A tyrosine close to the N-terminus stands out in a mostly helical site on the target, a DUF924 domain-containing protein from Galdieria. The starting design is an 83-residue minibinder with three helices. All structures here are predicted, and every verdict on binding is computed from their interfaces rather than measured.

Target sequence: MSKYLQEFAVQRAKAILDFWFGKTEEQLLYYDLCEDRQPMWFRGGDEVDKEIREKFGQDLVRADREEYASLLDDPNPRYRLALIILWDQFPRNMFRKDAKAFAWDAKAFALSKQLVSSSLDKKLRPIERVFAYLPFEHQENLQSQSESLRLFEDLKAEASNISDEATKSHFIAFADKLFSYAKLHYDIIERFGRFPHRNEYFGRETTEEEKQFLQDESKRFGQ

Starting binder: SRYTASDFESIADSFSSGSPDAREFLQEMVRYEEEDFADILAIARSSGSSSSASDREELEELLEDFRADLRALRRLLRRHEAN

Computed backbone of the complex, before any changes:
């Protein structure tokens, strides 16, 4: 890997992070919840999808060509987080109603596992850990789902370190929301062993029980 | 390290409905690739006094890879403009 490509990869990682969190690393407070970005994260929208495709489509191609491989062992775990966002989050914005939304999940999950097993996730801010942990929640197996619940419960426990009562209260409310979302994913995998909303995109036959479940559109997670 | 047309076509096809959105997307992709090329050059200039012959060779190969990416994107754009 040339030194020029390595530095370029770092610049792209920073661009991904600055976009996703809405501010630079220097501006992001430790317990910042990035409230101005939460609509983009949880509701999305056509304009957000268009912006992500245009700005970061080439990054997805380059990452697939392993041109960002130097980020995988950079001592700063934020750069692996940038790859996790690029592989776990951006395809969901780029490829609506398409199996490609999930095509990079395994790569994102491998990085998330590495961050957690090495404890490098603990060097990330709480809001950054959210996205380091989401790949566990996206796996179609119960072991990863159980780990997702543990990780989001540990994240909530960070509230004990917050002295400002308003900040603490907002953090707990947000962490409770994240845990309830993780629990919903867990319950689906516990019941079906897979996400039924993905069946049509993977050409999987949907069972009658899954058809009844899918009558509730909220169970598609916007997909 | 070369960008393949099939990888990019997969992304473009997901956005395309035969509408100007696909063309606009490809135009923006070309613009961002041109900026990326400029960024690589700026990185090389900021590193200049420590450049070895091996470093210069790696830089030239990298610049040609970016030029190949630009050629591929421009080819895809022409294809969508023709349709």
């Amino acid at each position: 890997m040339s030194k020029y490509l390595q530095e370029f990869a770092v610049q792209r990682a920073k661009a991904i992070l600055d976009f996703w969190f809405g501010k630079t690393e220097e501006q992001l407070l430790y317990y910042d919840l990035c409230e101005d970005r939460q609509p983009m994260w949880f509701r999305g929208g056509d304009e957000v999808d268009k912006e992500i495709r245009e700005k970061f489509g080439q990054d997805l191609v380059r990452a697939d060509r392993e041109e960002y491989a130097s980020l995988l062992d950079d001592p700063n775990p934020r750069y692996r987080l940038a790859l996790i966002i690029l592989w776990d989050q951006f395809p969901r914005n780029m490829f609506r109603k398409d199996a490609k939304a999930f095509a990079w999940d395994a790569k994102a999950f491998a990085l998330s596992k590495q961050l957690v097993s090495s404890s490098l996730d603990k060097k990330l801010r709480p809001i950054e850990r959210v996205f380091a942990y989401l790949p566990f929640e996206h796996q179609e197996n119960l072991q990863s789902q159980s780990e997702s619940l543990r990780l989001f419960e540990d994240l909530k426990a960070e509230a004990s370190n917050i002295s400002d009562e308003a900040t603490k209260s907002h953090f707990i409310a947000f962490a409770d929301k994240l845990f309830s979302y993780a629990k919903l994913h867990y319950d689906i995998i516990e019941r079906f062993g897979r996400f039924p909303h993905r069946n049509e995109y993977f050409g999987r036959e949907t069972t009658e029980e899954e058809k009844q479940f899918l009558q509730d559109e909220s169970k598609r997670f916007g997909q | 390290s070369r960008y393949t047309a099939s990888d990019f076509e997969s992304i473009a096809d997901s956005f395309s409905s035969g509408s100007p959105d696909a063309r606009e997307f490809l135009q923006e992709m070309v613009r961002y690739e041109e900026e990326d090329f400029a960024d690589i050059l700026a990185i090389a200039r900021s590193s200049g006094s420590s450049s070895s012959a091996s470093d210069r060779e790696e830089l030239e190969e990298l610049l040609e890879d970016f030029r190949a990416d630009l050629r591929a994107l421009r080819r895809l754009l022409r294809r969508h403009e023709a349709n």

Each variant is made from, and compared with, the best design so far, called the parent. Mutations are always in the binder.

What does F15V do in helix 1, where the binder's Phe15 rests against target Arg53 and Met94? The variant is predicted to bind far worse, and the parent stays. No reliable pose emerges, so valine's contacts are unknown, but it is probably too short to cover the surface that the ring does.

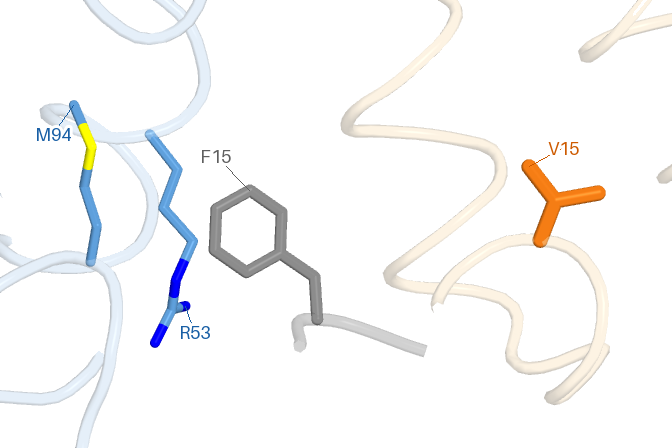
F15V laid onto the parent's pose, with the old side chain in gray, the new one in orange and target Arg53 and Met94 in blue. Here and below, any dashes link polar atoms that lie close in one sampled model; the discussion ignores those that don't recur across predictions.

Binder Glu28, in helix 2, lies against target Glu54, putting like charges close together; how does E28F fare? It is expected to reduce affinity greatly and is dropped. The binder cannot be placed with confidence. Phenylalanine removes the repulsion, but a bulky nonpolar ring may be a poor neighbor for a carboxylate that needs water or hydrogen bonds.

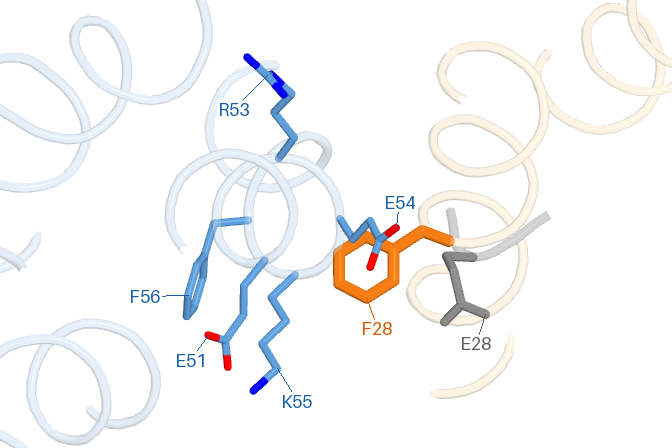
E28F laid onto the parent's pose, near target Glu51, Arg53, Glu54, Lys55 and Phe56.

What happens when R2F, I43L and S51R come together? In the binder's loops, Arg2 grazes target Arg65 and Ser51 grazes target Tyr4, while Ile43 in helix 2 nestles among target Tyr4, Glu7, Phe8 and Gln11. The predicted effect is strongly negative, and none is kept.

Binder Leu43 loses target Tyr4 but retains the other neighbors, the new Phe2 brushes target Lys100, and the new Arg51 has no steady partner. Binder Asp36 gains a salt bridge to target Arg12, while binder Asp69 loses its bridge to target Arg62. Looser packing around the tyrosine may contribute, though no single mutation can be blamed.

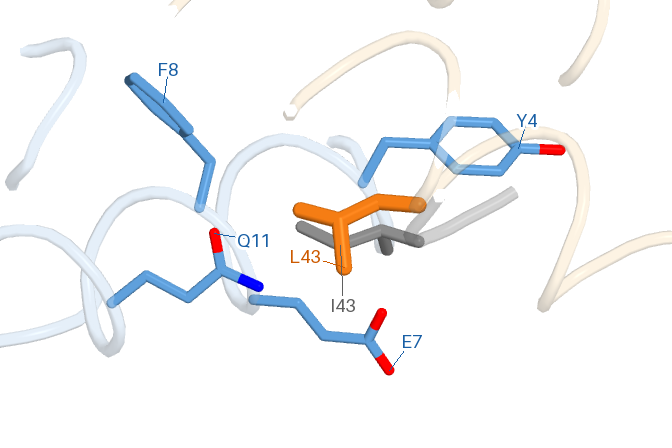
I43L with target Tyr4, Glu7, Phe8 and Gln11.

How does F66Y affect helix 3, where binder Phe66 sits against target Phe8 and Arg62? This variant is predicted to bind much worse and is set aside. Binder Tyr66 only skims target Phe8, Arg62 and Glu67. Binder Leu62 also loses its packing against target Tyr4, and binder Asp69 its salt bridge to target Arg62. The added hydroxyl plausibly pushes the ring out of a snug position and disturbs its neighbors along the helix.

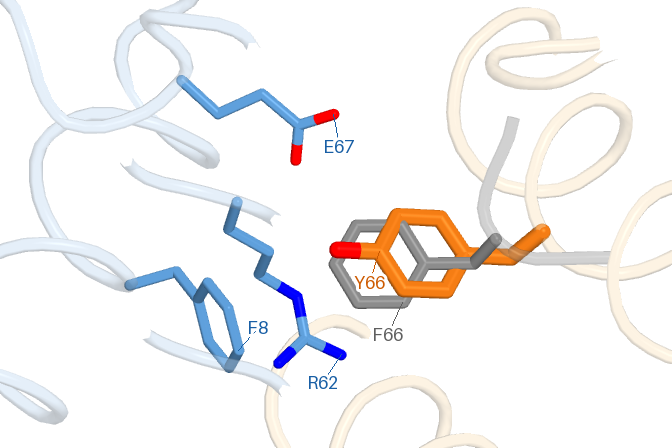
F66Y with target Phe8, Arg62 and Glu67.

What follows from combining Y3L, E24D and L62Y? The binder's loop residue Tyr3 leans on target Arg65, its Glu24 in helix 2 forms a salt bridge with target Lys50 close to target Glu54, and its Leu62 in helix 3 meets target Tyr4 and Leu5. The combination is expected to reduce affinity, so the parent remains.

The new Leu3 contacts target Leu60, Val61, Asp64 and Trp104, with a backbone hydrogen bond to Asp64. The new Tyr62 keeps target Leu5 and hydrogen-bonds to target Glu67 but leaves target Tyr4, and the shorter Asp24 no longer pairs with target Lys50. Salt bridges elsewhere are both gained and lost. The losses apparently outweigh the gains, though each mutation's share is unknown.

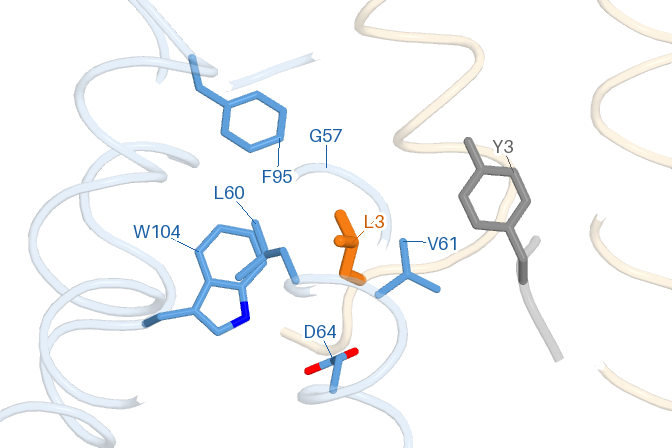
Y3L with the parent laid onto the new pose, near target Leu60, Val61, Asp64 and Trp104.

Binder Asp36, in helix 2, touches target Phe8 and forms a salt bridge with target Arg62; what is the effect of D36T? The predicted effect is large and negative, and aspartate stays. Threonine still meets target Phe8, but the bridge is gone, and binder Asp39 loses its own contact with that ring. This suggests that the negative charge matters here beyond simple packing.

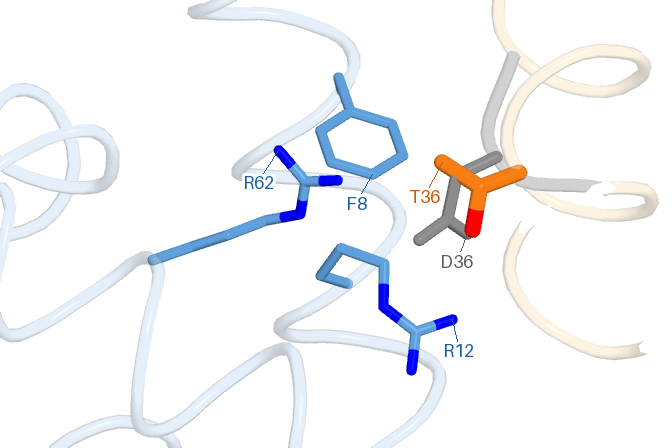
D36T with target Phe8, Arg12 and Arg62.

What does L59Y do where binder Leu59, in helix 3, presses against target Tyr4? The variant is predicted to bind far worse and is discarded. The new tyrosine still contacts target Tyr4, as binder Ile40 now does too, while binder Asp65 comes near the like-charged target Glu67. These contacts do not clearly explain so large a loss.

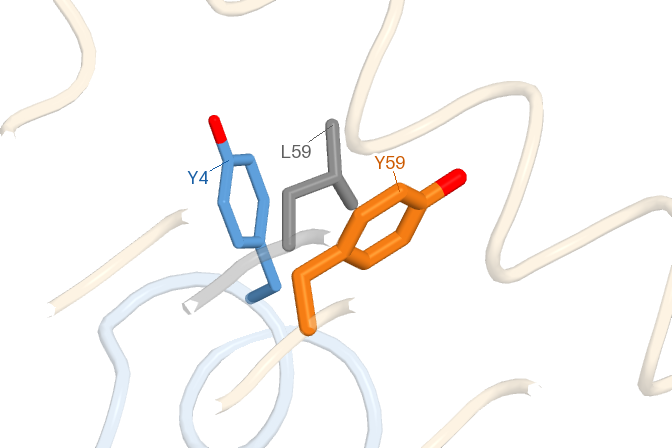
L59Y with target Tyr4.

And how does L59T fare, replacing that same leucine beside target Tyr4 with something smaller? It is expected to reduce affinity sharply, so leucine is retained. The model gives no dependable pose. Threonine is shorter, more polar and less suited to a helix. Taken with the tyrosine result, this suggests that the position favors leucine's particular size and nonpolar shape.

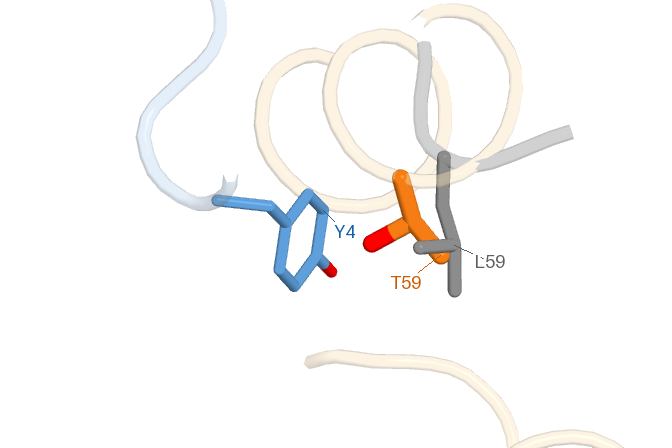
L59T laid onto the parent's pose, beside target Tyr4.

What comes of E28N, which places an amide where binder Glu28 crowds the like-charged target Glu54? This variant is predicted to bind better and becomes the parent. Binder Asn28 keeps the contact with target Glu54 and adds a hydrogen bond to it, while binder Thr4 gains a backbone hydrogen bond to target Arg65. Since phenylalanine also removes the charge yet fares badly, the likely benefit is exchanging repulsion for a compact hydrogen-bond donor.

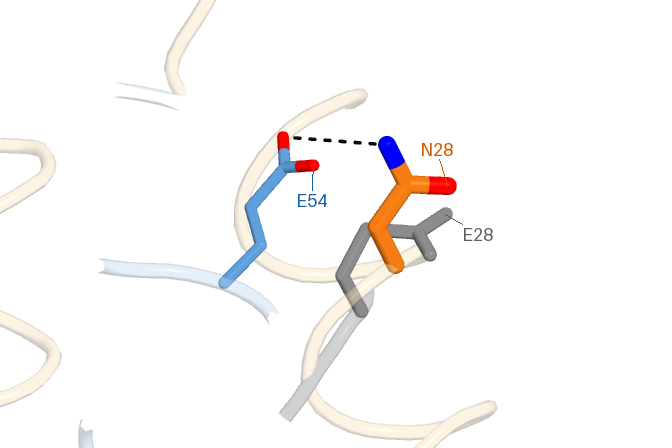
E28N with target Glu54.

Binder Ala44, in helix 2, tucks against target Tyr4; what does A44E bring? Its predicted effect is strongly negative, and it is not kept. The glutamate finds no steady partner and the pose shifts. Binder Thr4 loses its hydrogen bond to target Arg65, binder Asp36 its bridge to target Arg62, and binder Leu62 its packing with target Tyr4. A long, charged side chain probably cannot fit where a methyl group does.

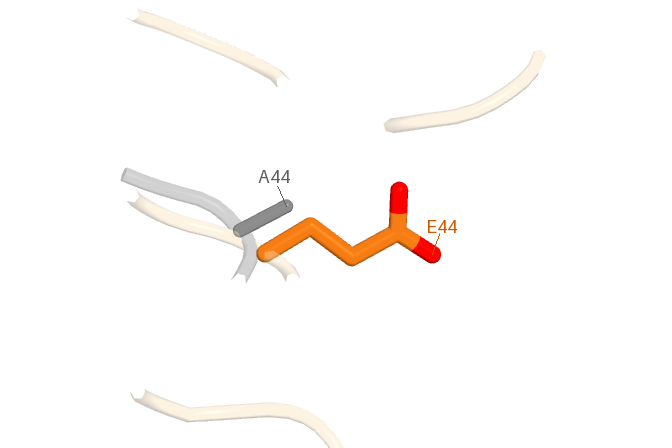
A44E with the parent laid onto the new pose and no target residue close enough to be drawn.

How does D55V change a parent in which binder Asp55, in helix 3, only grazes target Tyr4? The mutation is expected to reduce affinity greatly and is dropped, with no trustworthy pose to inspect. So light a contact does not explain the result. However, this aspartate pairs with target Lys3 in the starting design, so its charge may matter, and valine's branching may also strain the helix.

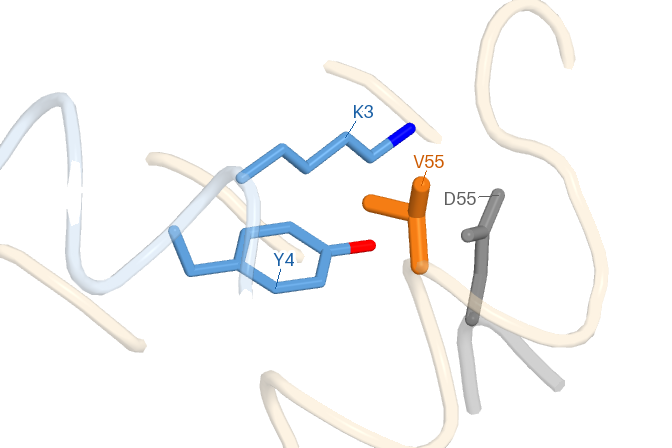
D55V laid onto the parent's pose, near target Lys3 and Tyr4.

What is the joint effect of T4S, F8M and E35R? The binder's loop residue Thr4 makes a backbone hydrogen bond to target Arg65, its own Phe8 in helix 1 lies on target Gln58 and Val61, and its Glu35 in helix 2 has no steady target contact. Together the mutations are expected to enhance affinity, and all three join E28N in the new parent.

Binder Ser4 loses the hydrogen bond, binder Met8 keeps the ring's partners, and binder Arg35 sits near the like-charged target Arg12. These contacts do not account for the gain. Flexible methionine may fit the surface more comfortably, but no variant tests it alone.

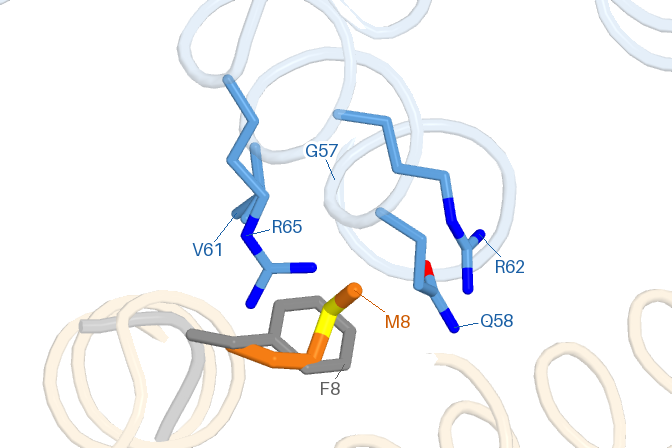
F8M in the binder, with target Gly57, Gln58, Val61, Arg62 and Arg65.

How do Y3F, F15V and S19A act on this parent? The binder's loop residues Tyr3 and Ser19 have no steady target contacts here, while its Phe15 lies against target Arg53, Met94 and Phe95. The variant is predicted to bind much worse and is set aside.

Binder Val15 reaches target Arg53 and Phe95 but loses Met94. The new Phe3 brushes target Arg65, and the new Ala19 has no steady partner. Elsewhere, binder Ser14 gains a hydrogen bond to target Lys100, and binder Phe25 leaves target Lys50. F15V is the likeliest cause, since it fares badly alone in the starting design.

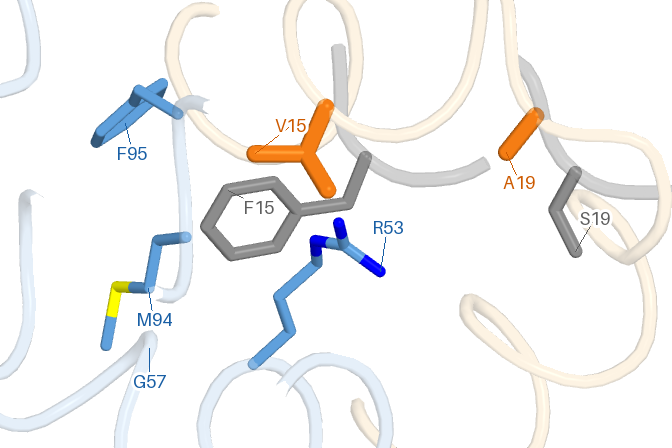
F15V and S19A with target Arg53, Gly57, Met94 and Phe95.

What does D36P do, given that binder Asp36 still touches target Phe8 and pairs with target Arg62? The predicted effect is heavily negative, and the parent stands. No convincing pose is found. Like threonine, proline removes the charge needed for the salt bridge, and because it lacks a backbone NH it may also distort helix 2.

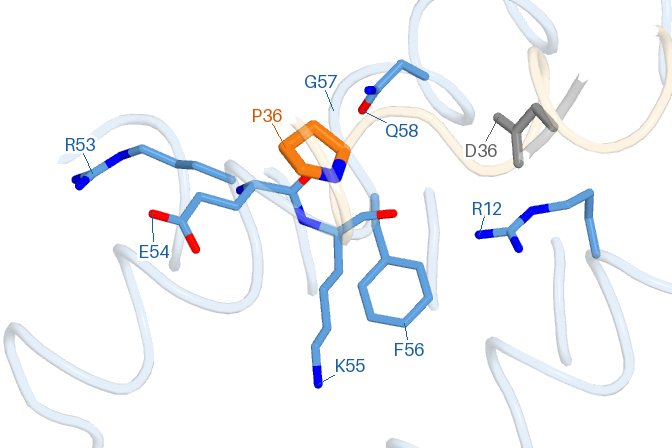
D36P laid onto the parent's pose, with target Arg12 and the stretch from Arg53 to Gln58.

Where do Y3F, D7S and E33N lead? Binder Tyr3 has no steady partner, binder Asp7 in helix 1 lightly touches target Val61 and Arg65, and binder Glu33 in helix 2 forms a salt bridge with target Arg62. Predicted binding is essentially unchanged, so the parent is retained.

The new Phe3 settles against target Lys100 and Trp104, the new Ser7 grazes target Val61, and the new Asn33 holds target Arg62 by a hydrogen bond. Helix 1 gains contacts with target Gly57, Leu60 and Asp64, while helix 2 loses packing with target Lys50 and a backbone hydrogen bond to target Gln58. Gains and losses may simply cancel.

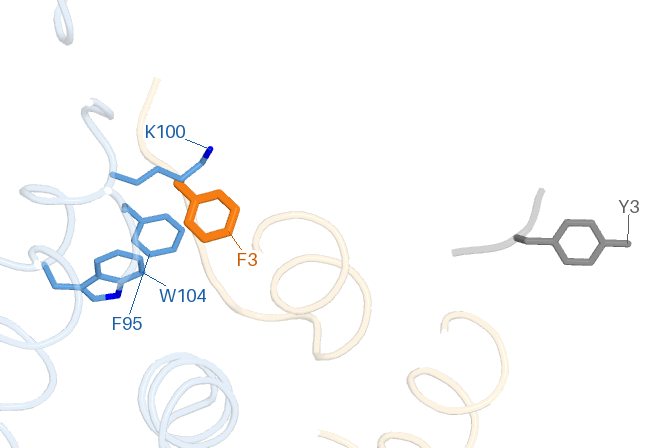
Y3F with the parent laid onto the new pose, near target Phe95, Lys100 and Trp104.

The best design overall carries T4S, F8M, E28N and E35R. It is predicted to bind far better than the start, and its interface is modelled with confidence.

Final binder: SRYSASDMESIADSFSSGSPDAREFLQNMVRYEERDFADILAIARSSGSSSSASDREELEELLEDFRADLRALRRLLRRHEAN

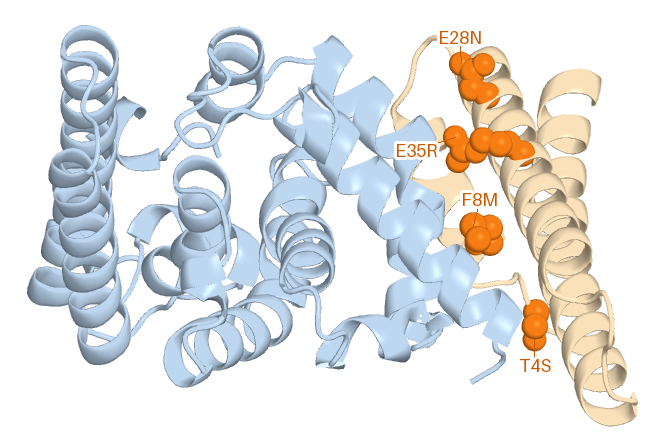
The whole final complex, with the target in pale blue, the binder in pale orange and side chains that differ from the start as orange spheres.

The predictions favor closely fitted nonpolar side chains around target Tyr4 and Phe8, supplied by binder Ile40, Ile43, Ala44, Leu59, Leu62 and Phe66. Single mutations support alanine at 44, leucine at 59 and phenylalanine at 66. They also support a large ring at binder position 15, against target Arg53, Met94 and Phe95. Binder Met8, Ile11, Phe25, Met29 and Tyr32 extend the modelled packing, though none is tested alone.

Among polar contacts, the predictions favor acidic side chains facing the target's positive charges: binder Asp36 at target Arg62 and, less certainly, binder Asp55 at target Lys3. Binder Asp69 bridges to target Arg62 and Arg65 but is untested, and binder position 33 tolerates asparagine alongside other mutations. Opposite target Glu54, they favor a small, neutral hydrogen-bond donor such as binder Asn28. They argue against shrinking the ring at binder position 15, placing one at 28, adding bulk or polarity at 44, 59 or 66, and giving up the aspartates at 36 and 55.